# Tuning a minibinder against a HEPN domain-containing protein

A histidine, with cysteines close by on the same helix, marked the site on this HEPN domain-containing protein from Alphaproteobacteria. The binder was a helical miniprotein of 94 residues. All structures, and the binding effects judged from them, were computed rather than measured.

Target: MLERNIWRHGVFMLHQATECAYHCALLTLTLYSSKSHRIKVLRSQAEGADNRLIAAWPRGSRFSRRCFELLSRAYVEARYSSKYKIADEELAWLVERVKALQAVVEAVCRERLSI

Starting binder: MSRRERRRILRRARERVSSARSSGASPLAVYLVAGLVRLAEESGDPDEEFVRDLSSAGSPEEFARRLRRAFPEVFEGRESEAEAIARRFYRRFR

Residues belong to the binder unless marked as the target's. In the starting model, Arg16 on helix 1 lay against target His23, while helix 2 ran between two target helices. Each step modified the working design, the best one up to that point.

## Arg12Ser + Ala20Trp + Ser23Met + Gly24Thr

The predicted change in binding for Arg12Ser + Ala20Trp + Ser23Met + Gly24Thr was a decrease. On helix 1, Trp20 reached target Glu19 and Cys20, and Met23 stayed against target Gln16. However, position 12 and loop position 24 lost their hydrogen bonds to target Ser33 and Gln102, which may have outweighed the added packing.

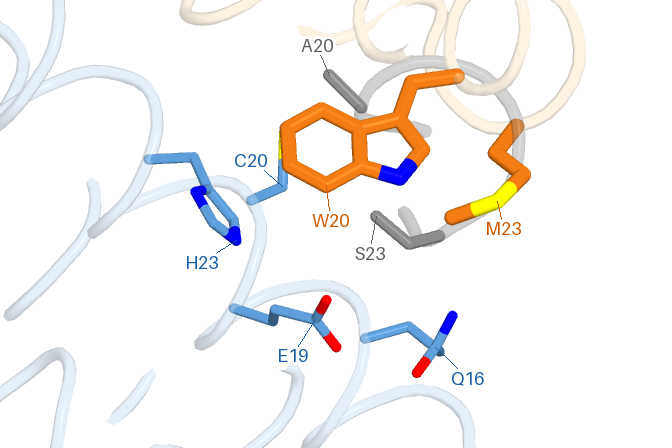
Ser23Met and Ala20Trp near target Gln16, Glu19 and Cys20, with the old binder overlaid on the new pose (old side chains gray, new orange, target blue). The close-ups each come from a single predicted structure, whose polar contacts are dashed; the text counts only contacts that most of the models share.

## Ala34Phe + Arg78Leu + Ile85Ala + Arg88Ala

Ala34Phe + Arg78Leu + Ile85Ala + Arg88Ala was expected to weaken binding greatly. Ala34 on helix 2 had touched target Leu113, and Arg88 on helix 5 had hydrogen-bonded to that residue's backbone. The variant could not be placed reliably, leaving the cause open.

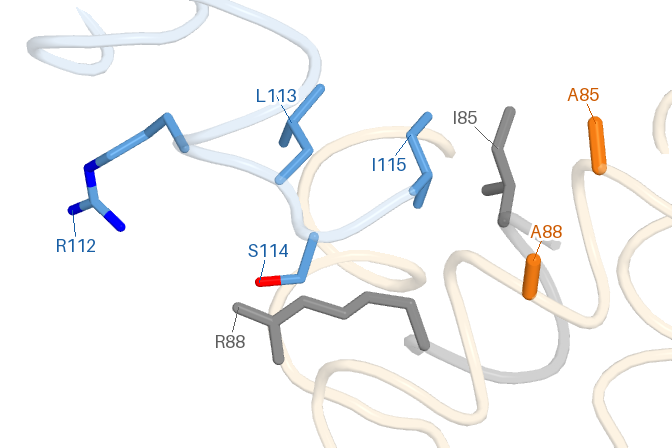
Arg88Ala and Ile85Ala overlaid on the earlier pose, near target Leu113, Ser114 and Ile115.

## Ile9Leu + Leu36Phe + Leu39Ile + Arg88Ile

The Ile9Leu + Leu36Phe + Leu39Ile + Arg88Ile variant was predicted to bind far less strongly. Leu39 had rested on target Leu27 and Leu31, and Arg88 was again removed. No dependable complex emerged to show which change mattered.

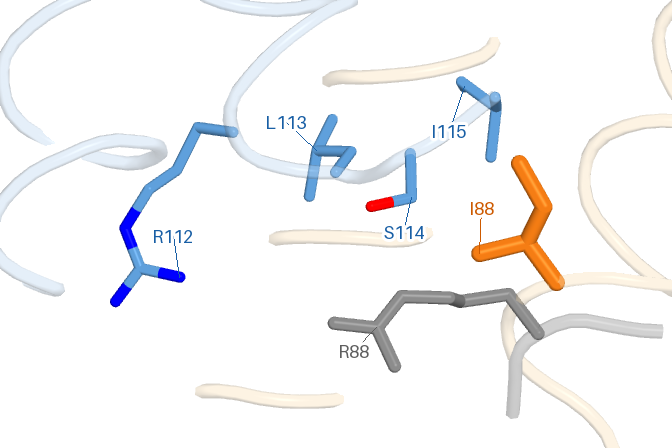
Arg88Ile overlaid on the earlier pose, near target Leu113 and Ser114.

## Arg8Glu + Val17Ala + Pro27Arg + Gly35Ala

Arg8Glu + Val17Ala + Pro27Arg + Gly35Ala improved the modelled engagement of the target, and all four entered the working design. On helix 2, Arg27 formed a salt bridge with target Glu106 and lay along target Gln102 and Ala103, where proline had made no lasting contact. Ala35 settled against target Leu27 and Thr28, which glycine had only grazed, though Ala34 left target Leu113. Positions 8 and 17 stayed off the interface, so the new charge pair and methyl group seemed the likelier contributors, but neither was tested alone.

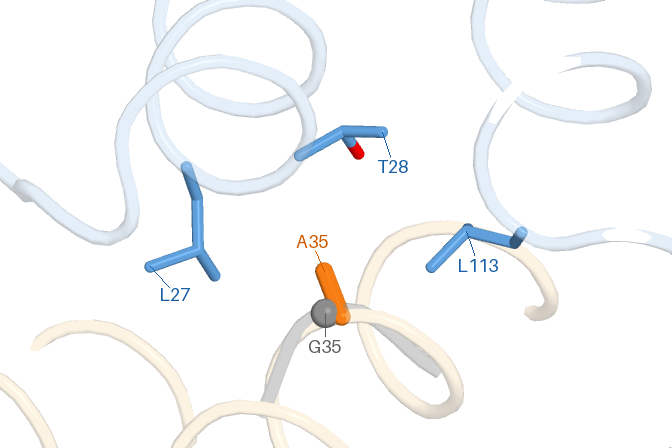
Gly35Ala beside target Leu27, Thr28 and Leu113.

## Leu39Phe

Against the working design, Leu39Phe was computed to bind more strongly, and it was kept. By now this helix 2 leucine only brushed target Leu27 and Leu31, whereas phenylalanine packed against both. The larger ring probably closed a gap over this hydrophobic patch.

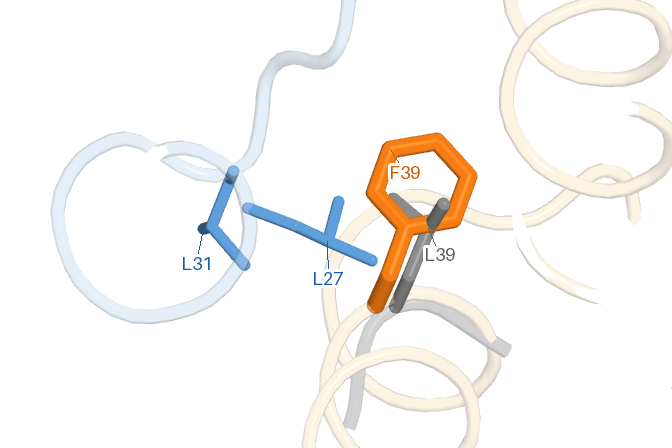
Leu39Phe beside target Leu27 and Leu31.

## Arg27Asp + Leu28Ser + Tyr31Leu + Ala35Leu

Arg27Asp + Leu28Ser + Tyr31Leu + Ala35Leu brought a large decrease in predicted binding. Asp27 faced target Glu106 with a like charge in place of the salt bridge. Further along helix 2, Ser28 gave up the leucine's packing across both target helices, and Leu31 could not make the tyrosine's hydrogen bonds to target Glu106 and Arg110. Any of these could have contributed.

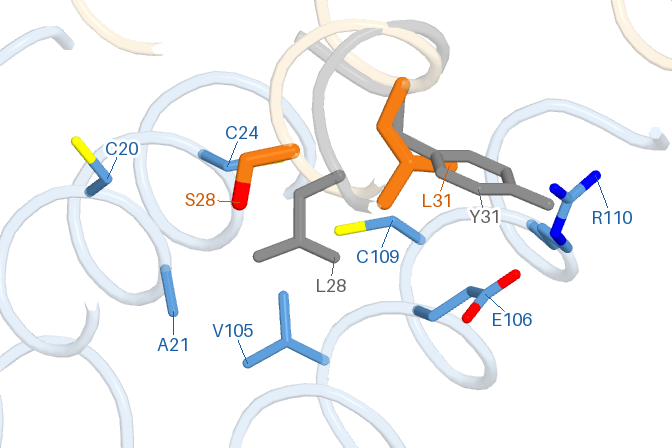
Tyr31Leu and Leu28Ser among target Ala21, Cys24, Glu106 and Arg110.

## Leu36Gln

Leu36Gln was expected to weaken binding sharply. Both side chains merely skimmed target Leu27, so local contacts did not explain it. Elsewhere, Ser23 lost its backbone hydrogen bond with target Ala17, and Arg27 left target Gln102 and Ala103. Perhaps the leucine helped hold helix 2 in position.

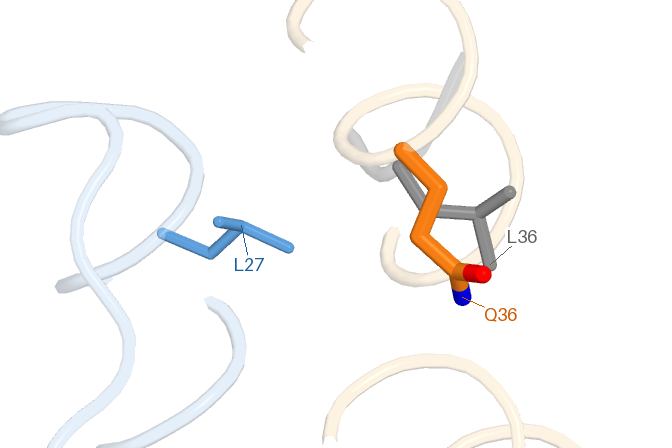
Leu36Gln beside target Leu27.

## Arg12Asp + Ser23Met + Gly24Gln + Arg27Leu

The Arg12Asp + Ser23Met + Gly24Gln + Arg27Leu variant bound far less strongly in prediction. All four original residues had made polar contacts, including the Arg27 salt bridge, which leucine cannot form. With no trustworthy placement, the new contacts were unknown.

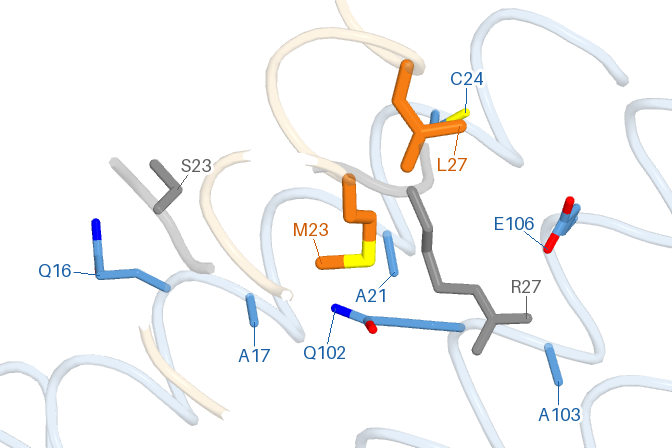
Arg27Leu and Ser23Met overlaid on the earlier pose, near target Ala17, Gln102 and Glu106.

## Arg12Ser + Arg16Ile + Tyr31Phe + Phe39Met

The modelled outcome of Arg12Ser + Arg16Ile + Tyr31Phe + Phe39Met was a large loss of engagement. Phe31 preserved the ring's packing but lacked the hydroxyl for bonding to target Glu106 and Arg110. The hydrogen bonds of both arginines also disappeared, and Met39 held target Leu31 but not target Leu27, so the hydroxyl's own share was unclear.

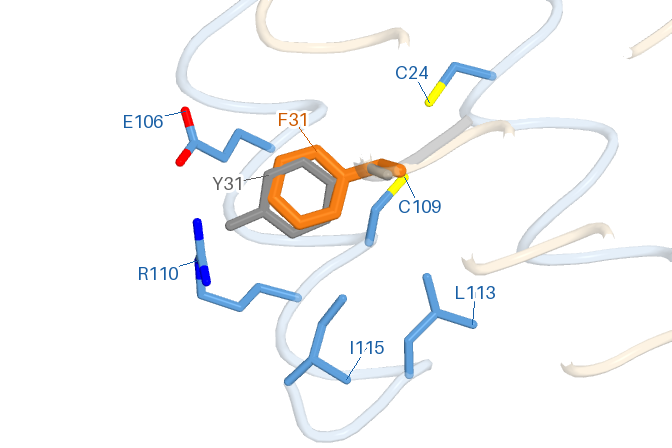
Tyr31Phe among target Glu106, Cys109, Arg110 and Ile115.

## Ala25Gly + Tyr31Leu + Ala35Leu + Glu73Ser

Beside the working design, Ala25Gly + Tyr31Leu + Ala35Leu + Glu73Ser came out much weaker in computed binding. Gly25 left target Cys20, and Leu31 lost the tyrosine's hydrogen bonds and its reach to target Ile115. Leu35 kept the alanine's partners, while loop position 73 stayed off the interface. A new salt bridge from Glu81 to target Arg110 evidently did not compensate.

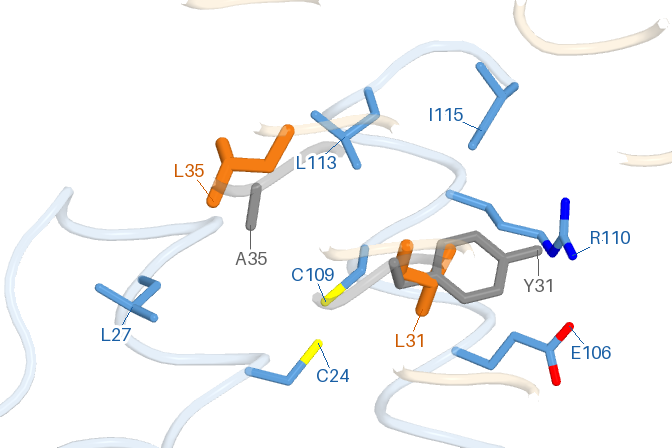
Tyr31Leu and Ala35Leu near target Leu27, Glu106 and Arg110.

## Arg16Ile

For Arg16Ile alone, predicted binding decreased steeply. Arginine had hydrogen-bonded to target His23, Ser33 and the Ser34 backbone, whereas isoleucine simply rested on target Cys20 and His23. Arg12 also lost its bond to target Ser33. This polar corner appeared to need a long hydrogen-bond donor spanning helix and loop.

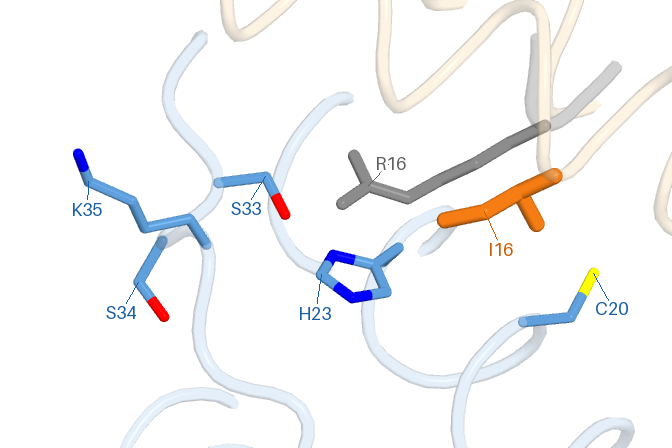
Arg16Ile near target His23, Ser33 and Ser34.

## Phe39Gln

Phe39Gln was expected to weaken binding severely. Glutamine stayed on target Leu31 and even hydrogen-bonded to its backbone, but lost target Leu27. Together with the earlier leucine, this suggested that position 39 worked best with enough nonpolar surface to cover both.

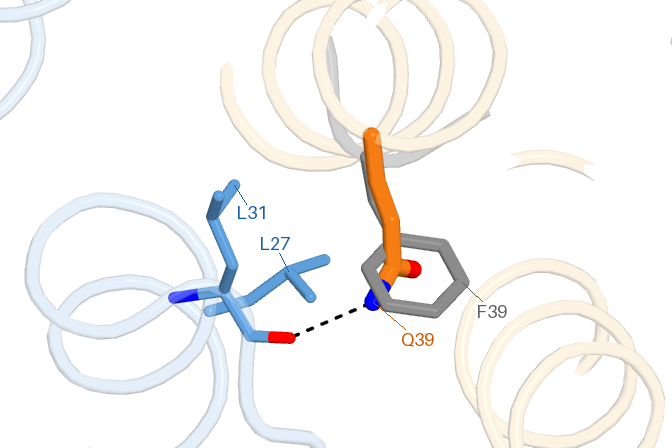
Phe39Gln beside target Leu27 and Leu31.

## Leu28Asp

The Leu28Asp variant was modelled as binding much less strongly. Leucine had nestled among target Ala21, Gln102, Val105 and Glu106, and aspartate retained only the first. Gly24 also lost its backbone bond to target Gln102. A carboxylate was probably ill suited to a partly hydrophobic pocket bordered by glutamate.

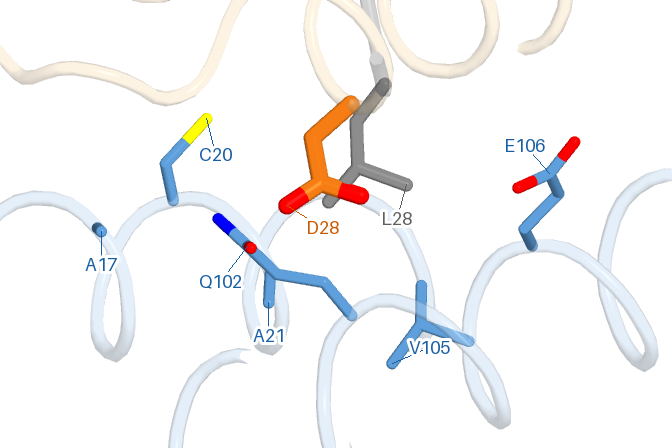
Leu28Asp among target Ala21, Gln102, Val105 and Glu106.

## Leu28Ser

The outcome of Leu28Ser was a heavy loss of predicted engagement. Serine scarcely reached the pocket walls, and the backbone bonds from Ser23 and Gly24 disappeared. Since a neutral residue also fared badly, lost hydrophobic bulk was the simplest explanation for both substitutions.

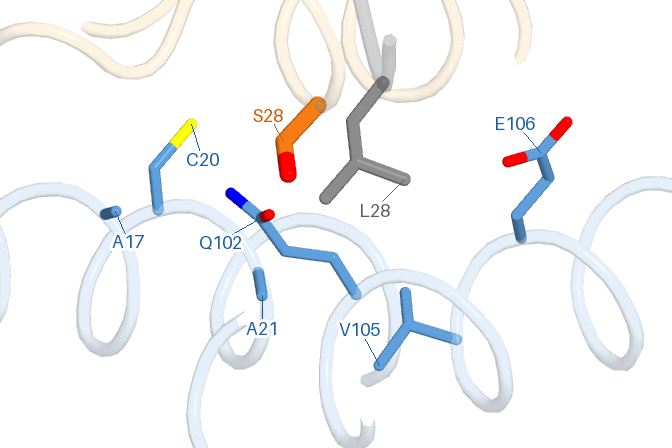
Leu28Ser among target Cys20, Ala21, Gln102 and Val105.

## Met1Val + Arg12Ser + Tyr31Arg + Leu32Trp

Relative to the working design, Met1Val + Arg12Ser + Tyr31Arg + Leu32Trp gave far weaker computed binding. Trp32 spread from target Cys24 onto target Cys20, His23 and Leu27, but Arg31 put a positive charge near target Arg110. Ser12 lost contact, and Arg16 traded its loop bonds for a salt bridge with target Glu19, possibly displaced by the indole.

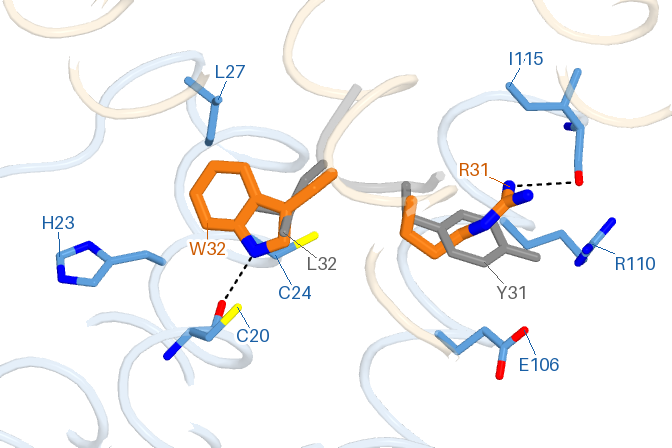
Tyr31Arg and Leu32Trp near target His23, Cys24 and Arg110.

## Arg16Ile + Gly24Ser + Tyr31Leu + Ala35Leu

With Arg16Ile + Gly24Ser + Tyr31Leu + Ala35Leu, predicted binding decreased greatly. Positions 16, 24 and 31 all lost hydrogen bonds, while Arg12 switched from target Ser33 to target His23. Arg16Ile had been costly alone, so this step said little about the others.

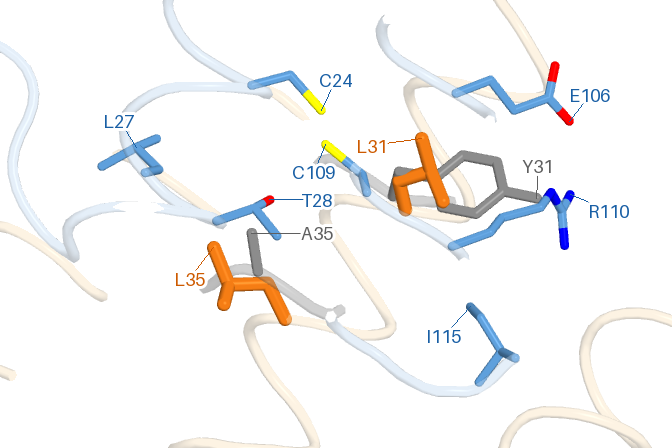
Tyr31Leu and Ala35Leu near target Leu27, Thr28, Glu106 and Arg110.

## Arg12Tyr + Arg16Thr + Tyr31Lys + Phe39Leu

Arg12Tyr + Arg16Thr + Tyr31Lys + Phe39Leu was expected to weaken binding drastically. It removed both loop-binding arginines and both aromatic contacts of helix 2. The resulting complex was too uncertain to interpret.

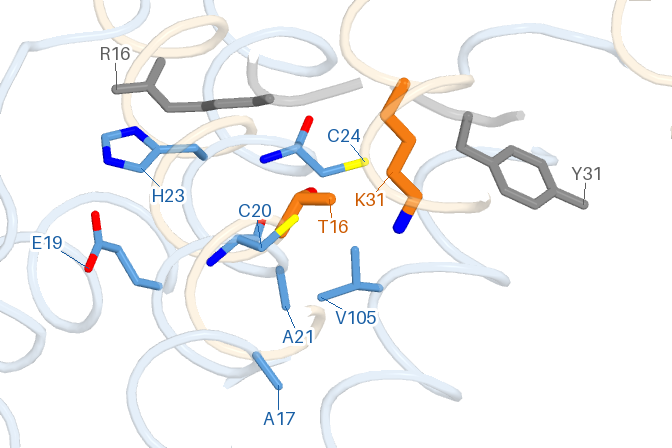
Tyr31Lys and Arg16Thr overlaid on the earlier pose, with target Cys20, His23 and Cys24.

## What the predictions favored

The best design carried Arg8Glu + Val17Ala + Pro27Arg + Gly35Ala + Leu39Phe. Its interface was confidently modelled, and it was predicted to bind far better than the start.

Final binder: MSRRERREILRRARERASSARSSGASRLAVYLVAALVRFAEESGDPDEEFVRDLSSAGSPEEFARRLRRAFPEVFEGRESEAEAIARRFYRRFR

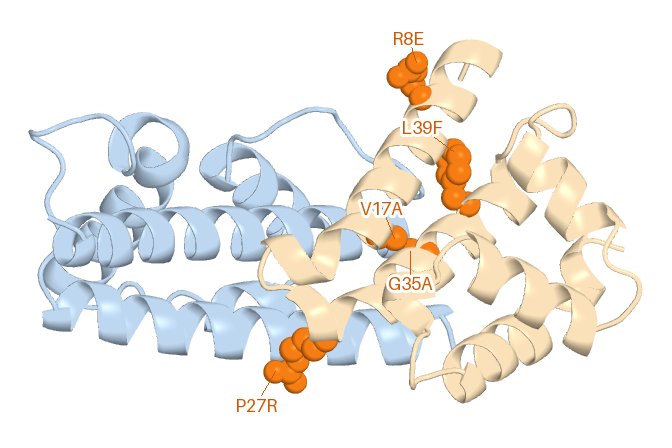
The final complex, with the target pale blue, the binder pale orange and the substituted side chains as orange spheres.

Single substitutions gave the clearest preferences: a long hydrogen-bond donor, Arg16, for target His23, Ser33 and Ser34; hydrophobic Leu28 between the target helices; and aromatic Phe39 over target Leu27 and Leu31. Leucine was also favored over glutamine at 36, despite little direct contact.

Grouped substitutions gave softer support to Arg12 at the target loop, Arg27 opposite target Glu106, Tyr31 bonding to target Glu106 and Arg110, and a small Ala35 against target Leu27 and Thr28. The predictions argued against polar replacements at 28, 36 and 39, against trading the hydrogen bonds of Arg16 for packing and, more tentatively, against like charges beside target Glu106 or Arg110.